The target was a DUF7709 domain-containing protein: MTVITGSTELSEINQKVVQDGEILPQVKLKDGSRVQTGTVATMLHNINLYNTGVRGEVEDELILAIPTLFKVGMFELFSVDEWIQGDNLGRRFVGEKAKAFLESQA

The starting binder was a nanobody (VHH): DVQLVESGGGLVQAGGSLRLSCAASGFPVALYDMYWGRQAPGKGREWVSDISWVGNETYYASSVKGRFTISRDNAKNTLYLQMNNLKPEDTALYYCVKGSPSGNPEYYVWGQGTQVTVSS

The site was mostly helical. On the target, it combined acidic residues (Glu9, Glu59, Asp60, Glu96), nonpolar ones (including Ile63, Leu64, Pro67, Phe93, Ala100 and Phe101), the basic Lys97, and a loop carrying Arg55 and Gly56. Numbering runs sequentially along each chain, with no antibody scheme. All structures and outcomes here came from a structural model and remain plausible but untested predictions.

The first mutant combined S100D and P101A in the binder's CDR3. The starting design had no reliable placement on the target, so neither old residue had known contacts. Computed binding went down, and the start remained the running best. The mutant could not be placed either, leaving it open whether the added charge or the lost proline mattered.

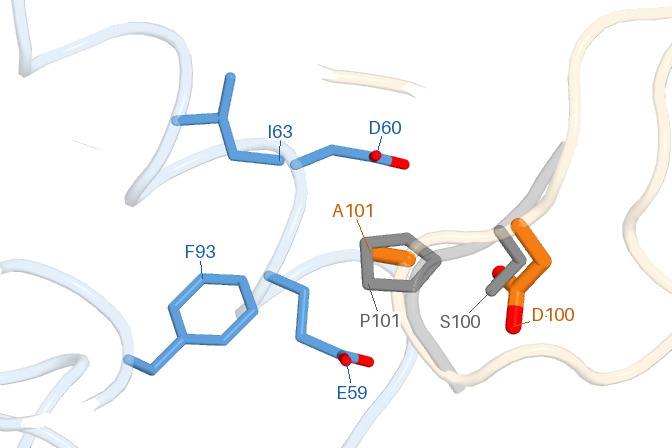
S100D and P101A are shown with target Glu59, Asp60, Ile63 and Phe93, with old side chains gray, new ones orange and target residues blue. Dashes in these pictures mark polar contacts in a single prediction; the text follows the consensus of the predictions, so the two can differ.

Next came P101A alone, again with no contacts to go on. This also sent computed binding down, with the pose still uncertain. Proline restricts the backbone and offers a small nonpolar ring, so alanine may have loosened CDR3 or removed useful surface.

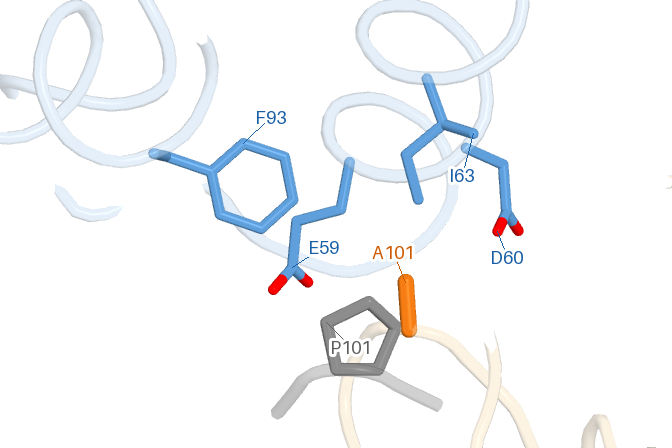
P101A is shown with target Glu59, Asp60, Ile63 and Phe93.

L31V shortened a CDR1 leucine whose partners were unknown. Computed binding stayed about level, and the replacement was not kept. This mutant did have a defined pose, with Val31 against target Ile63, Ala100 and Phe101 and a backbone hydrogen bond to Lys97. Such nonpolar surroundings could plausibly accommodate either aliphatic side chain.

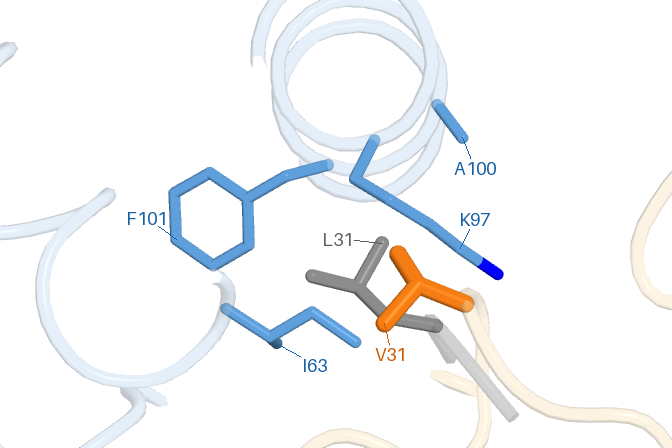
L31V is shown among target Ile63, Lys97, Ala100 and Phe101.

Another mutant of the start put A30N and Y32H in CDR1 and S102K in CDR3, all at positions without assignable contacts. Computed binding fell. No trustworthy pose emerged, so the loss could not be traced to any one of these polar replacements.

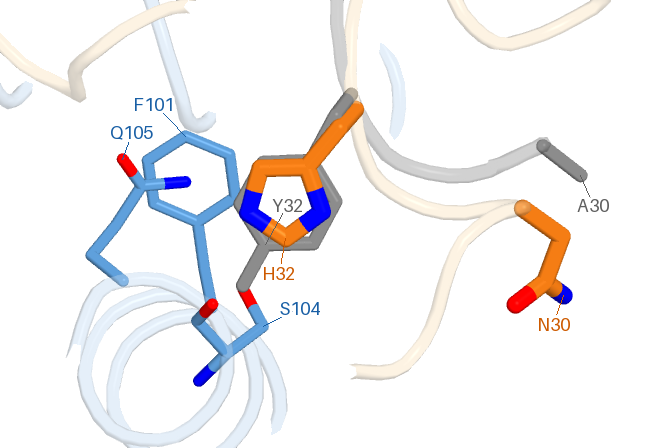
Y32H and A30N are shown with target Phe101, Ser104 and Gln105, with the old binder laid onto the new pose.

Y107N exchanged a CDR3 tyrosine, likewise without known partners, for a small amide. Computed binding went down, and the start was retained. The loss of aromatic surface may have been responsible, though there was no dependable pose to check that against.

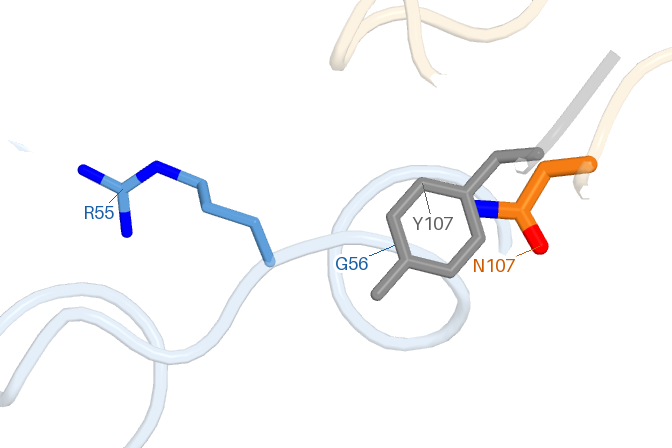
Y107N is shown beside target Arg55 and Gly56.

P28I and A30M in CDR1 were then combined with G99L in CDR3, replacing small residues whose contacts were undefined. Computed binding went up sharply, and this mutant became the running best. In its well-defined pose, Ile28 rested on target Pro67, while Met30 lay against target Ala100, Phe101 and Ser104. Leu99 had no consistent contact with the target. The larger CDR1 side chains probably covered the nonpolar helical surface better, but this mutant could not separate their contributions from an indirect effect of Leu99.

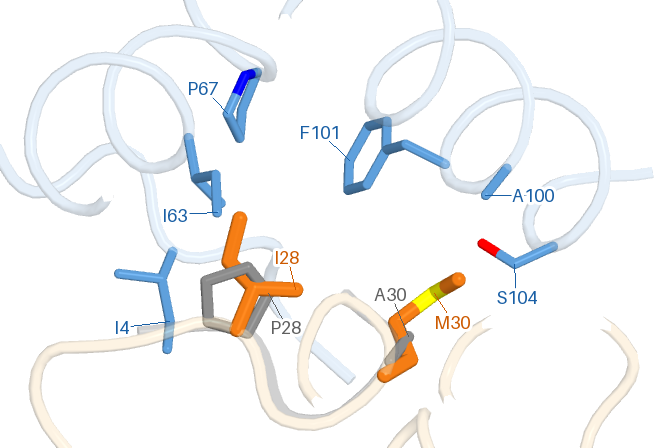
P28I and A30M are shown with target Ile4, Ile63, Pro67, Ala100, Phe101 and Ser104.

On that background, I28P restored proline where isoleucine had touched target Pro67. Computed binding dropped, so Ile28 stayed. The proline met target Ile63 instead, and binder Leu31 lost its contact with target Phe101. This isolated a contribution from position 28, where isoleucine probably both reached Pro67 and let the neighboring part of CDR1 sit more snugly.

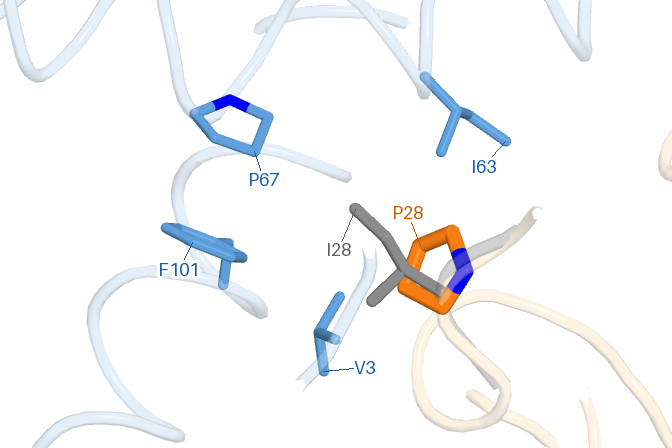
I28P is shown with target Val3, Ile63, Pro67 and Phe101.

The next mutant paired L31R with W53L. Leu31 had nestled among target Ile63, Lys97, Ala100 and Phe101, with a backbone hydrogen bond to Lys97, while Trp53 in CDR2 had covered target Glu96, Lys97 and Ala100. Computed binding went far down, and the pair was discarded. The pose became uncertain. Arginine would bring charge into a largely nonpolar patch beside a lysine, and leucine would cover less of the helix than tryptophan, so either could have contributed.

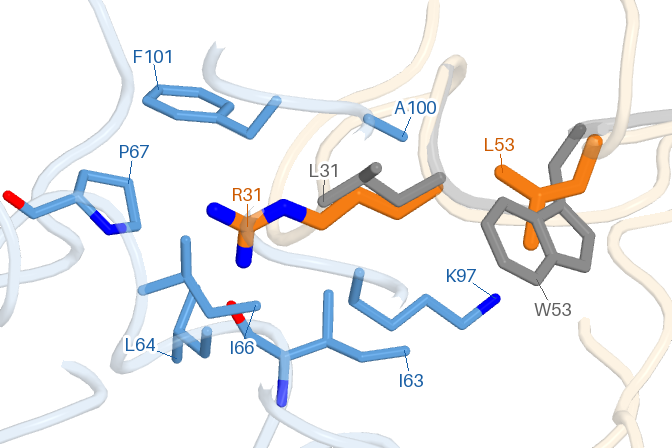
L31R and W53L, laid onto the earlier pose, are shown with target Ile63, Leu64, Lys97, Ala100 and Phe101.

I28D and Y107W replaced the binder residues that touched target Pro67 and Gly56, respectively. The result was a steep fall in computed binding, with no reliable placement. Aspartate is costly to strip of water against a nonpolar ring, which made it a reasonable suspect, although the bulkier tryptophan might also have fitted poorly against the target loop.

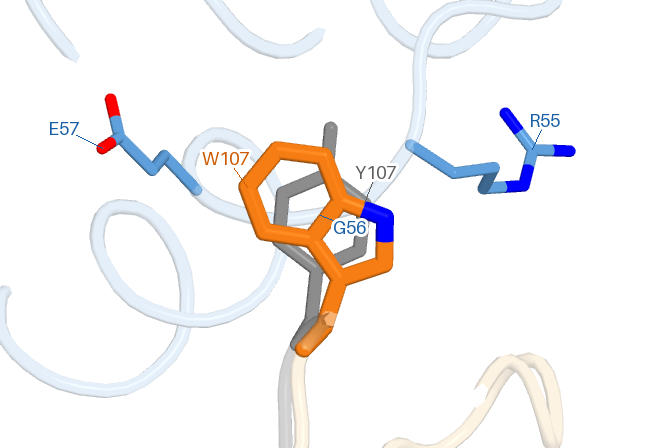
Y107W, laid onto the earlier pose, is shown with target Arg55, Gly56 and Glu57.

M30A was tried together with Y107N. In the running best, Met30 had contacted target Ala100, Phe101 and Ser104, and Tyr107 had leaned on target Gly56. Computed binding dropped heavily, and both old residues were kept. No new contacts could be assigned. Trimming both side chains probably removed packing from separate parts of the site. Since Y107N had already lowered computed binding in the start, the loss could not be laid on M30A alone.

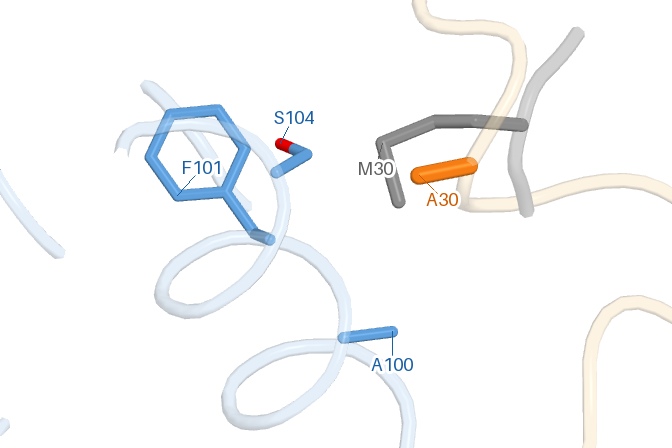
M30A is shown with target Ala100, Phe101 and Ser104.

G26K added a long, positive side chain in CDR1, where glycine had only grazed target Glu9 and Leu64. Computed binding was essentially unchanged, and the running best stood. Lys26 lay against Glu9 without forming a salt bridge. Meanwhile, binder Asp1 lost its backbone hydrogen bond to Glu9, and Met30 lost touch with target Ala100, so the gain and losses may have canceled.

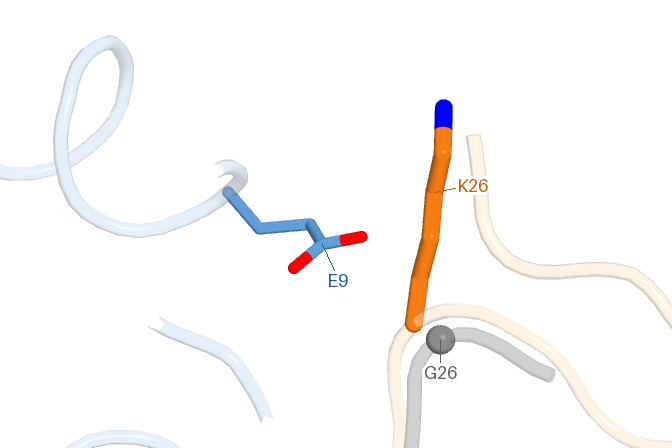
G26K is shown beside target Glu9.

L31Y, Y32R and W53Y came as a set. Leu31 had occupied the patch around target Ile63 and Phe101, and Trp53 had lain over target Glu96, Lys97 and Ala100. Tyr32 had contacted target Asp60 and Ile63, hydrogen bonding to the aspartate. Computed binding went down by a wide margin, and the binder no longer had a clear position. Arginine might in principle have paired with Asp60, but it could not reproduce a tyrosine's ring and hydroxyl. Crowding at 31 or reduced coverage at 53 were also possible causes.

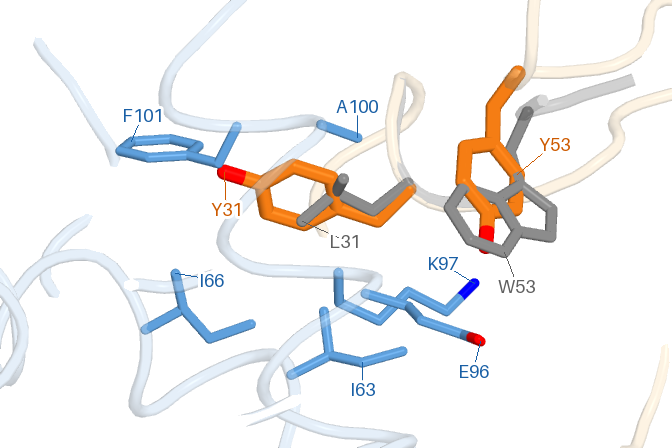
L31Y and W53Y, laid onto the earlier pose, are shown with target Ile63, Ile66, Glu96, Lys97, Ala100 and Phe101.

G26K then reappeared alongside Y108D in CDR3. Gly26 had only brushed target Glu9 and Leu64, and Tyr108 had no persistent target contact. Computed binding rose, and both replacements entered the running best.

Lys26 again met Glu9, with the same losses at binder Asp1 and Met30. This time, however, binder Ile28 gained contact with target Leu64, framework Asn77 with target Ile4, and Tyr107 with target Arg55. Because G26K alone had been neutral, the comparison pointed to Y108D, at least in the presence of Lys26. Asp108 made no lasting contact itself, so it may have acted through the shape of CDR3 or longer-range electrostatics.

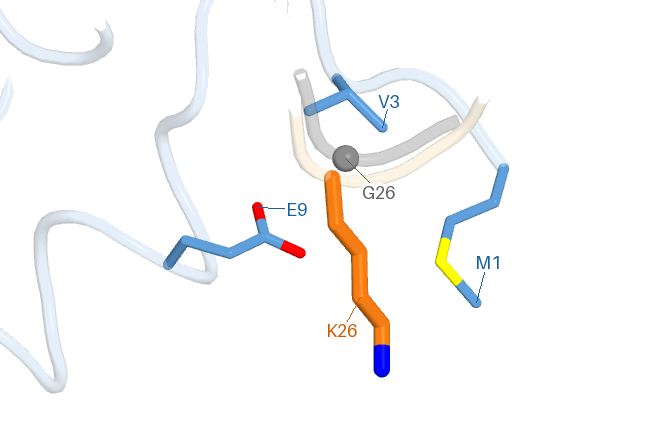
G26K is shown with target Met1, Val3 and Glu9.

K26G, I28P and M30A together returned CDR1 to its starting sequence. Lys26 had been touching target Glu9, Ile28 had reached target Ile4, Leu64 and Pro67, and Met30 had rested on target Phe101 and Ser104. Computed binding plunged, so the reversions were dropped. Leu99 and Asp108 were still present but were not enough to preserve a defined pose, supporting the idea that CDR1 packing anchored the interface.

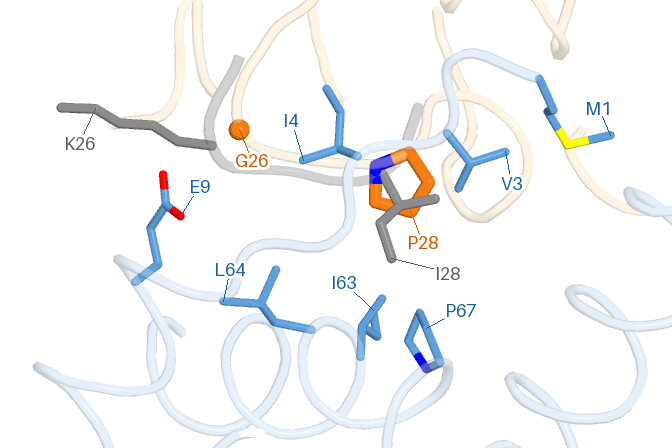
I28P and K26G are shown with target Ile4, Glu9, Ile63, Leu64 and Pro67.

F27P, W53Y and S102Y changed one residue in each CDR. Phe27 had no regular target partner, and Trp53 had covered target Glu96, Lys97 and Ala100. Ser102 had sat against target Arg55, with a backbone hydrogen bond to target Glu59. A large drop in computed binding followed, and the pose was unresolved. Proline could have distorted CDR1, and tyrosine could have been too small at 53 or too large at 102. W53Y had now appeared in two heavy losses, but never by itself.

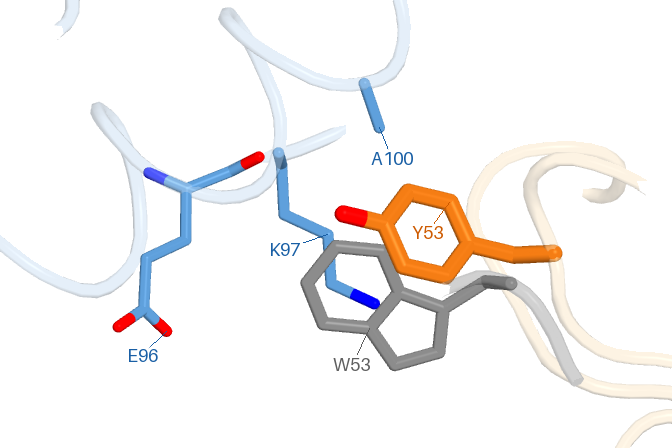
W53Y, laid onto the earlier pose, is shown with target Glu96, Lys97 and Ala100.

Within CDR3, S102R and Y107G replaced the serine beside target Arg55 and Glu59 and the tyrosine lying on target Arg55 and Gly56. Computed binding went down sharply, leaving the running best as it was. With no credible pose, the cause could only be guessed. Arg102 might have been crowded or repelled by Arg55 despite the nearby glutamate, while glycine removed the ring that had covered the target loop.

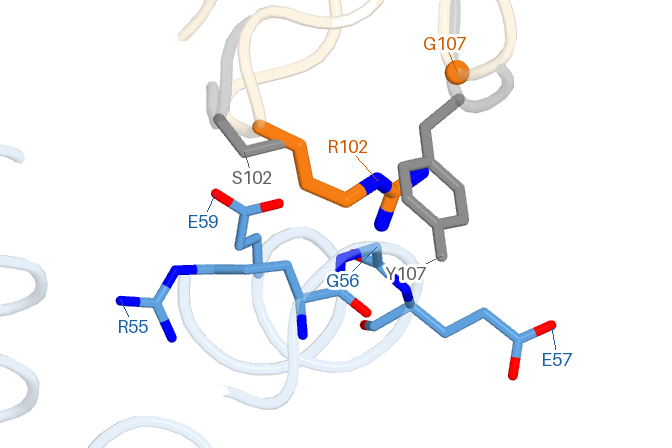
S102R and Y107G, laid onto the earlier pose, are shown with target Arg55, Gly56, Glu57 and Glu59.

S52K changed a CDR2 serine that neighbored Trp53 but had no sustained contact with the target. Computed binding went up, making this the running best. Lys52 found no steady partner either. Elsewhere, binder Ser102 gained a further hydrogen bond to target Glu59, while Ile28 lost target Leu64 and Leu31 lost target Ala100. A positive charge might have suited the site's acidic residues from a distance, but the contacts did not clearly explain the gain.

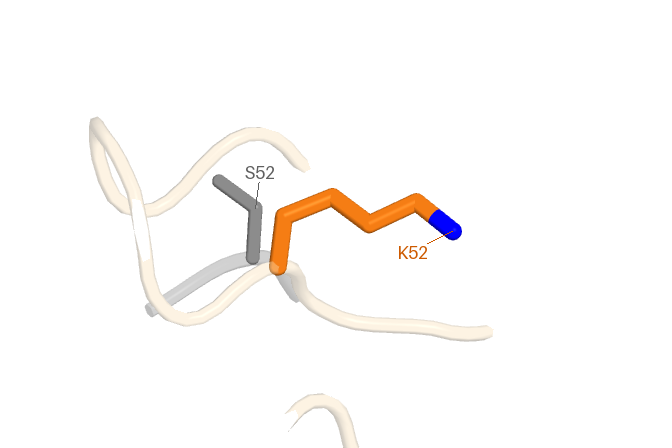
S52K is shown with no target residue close enough to be drawn.

That mutant was the best overall, with computed binding far above the start. It carried G26K, P28I, A30M, S52K, G99L and Y108D: DVQLVESGGGLVQAGGSLRLSCAASKFIVMLYDMYWGRQAPGKGREWVSDIKWVGNETYYASSVKGRFTISRDNAKNTLYLQMNNLKPEDTALYYCVKLSPSGNPEYDVWGQGTQVTVSS

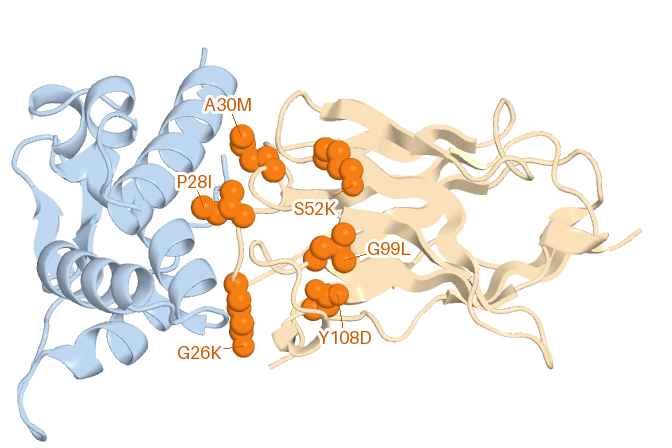
The whole final complex is shown with the target pale blue, the binder pale orange and the side chains that differ from the start as orange spheres.

For this target, the predictions favored a nonpolar CDR1 face laid across the helices. That meant isoleucine at binder position 28 against target Pro67, methionine at 30 against Phe101 and Ser104, and an aliphatic residue at 31 against Ile63, Lys97 and Phe101. Ile28 had the most direct support, while valine matched leucine at 31 in the starting background. Binder Trp53 extended this face with a broad ring over target Glu96, Lys97 and Ala100.

Around that core, the favored design met the target's acids with well-placed polar groups. Binder Tyr32 hydrogen bonded to target Asp60, binder Lys98 formed a salt bridge with it, and the small Ser102 hydrogen bonded to target Glu59. Rings supplied further CDR3 packing, with Pro101 on target Glu59 and Phe93, and Tyr107 on target Arg55 and Gly56. Lys52 and, alongside Lys26, Asp108 raised computed binding without steady contacts of their own, so positions just off the interface were also worth varying.

The predictions disfavored proline at binder position 28, alanine at 101 and asparagine at 107. They also went against mutants that put charge at 28, 31 or 32, shrank 30 or 53, or enlarged 102, although those warnings came only from combined replacements and were less certain for any single position.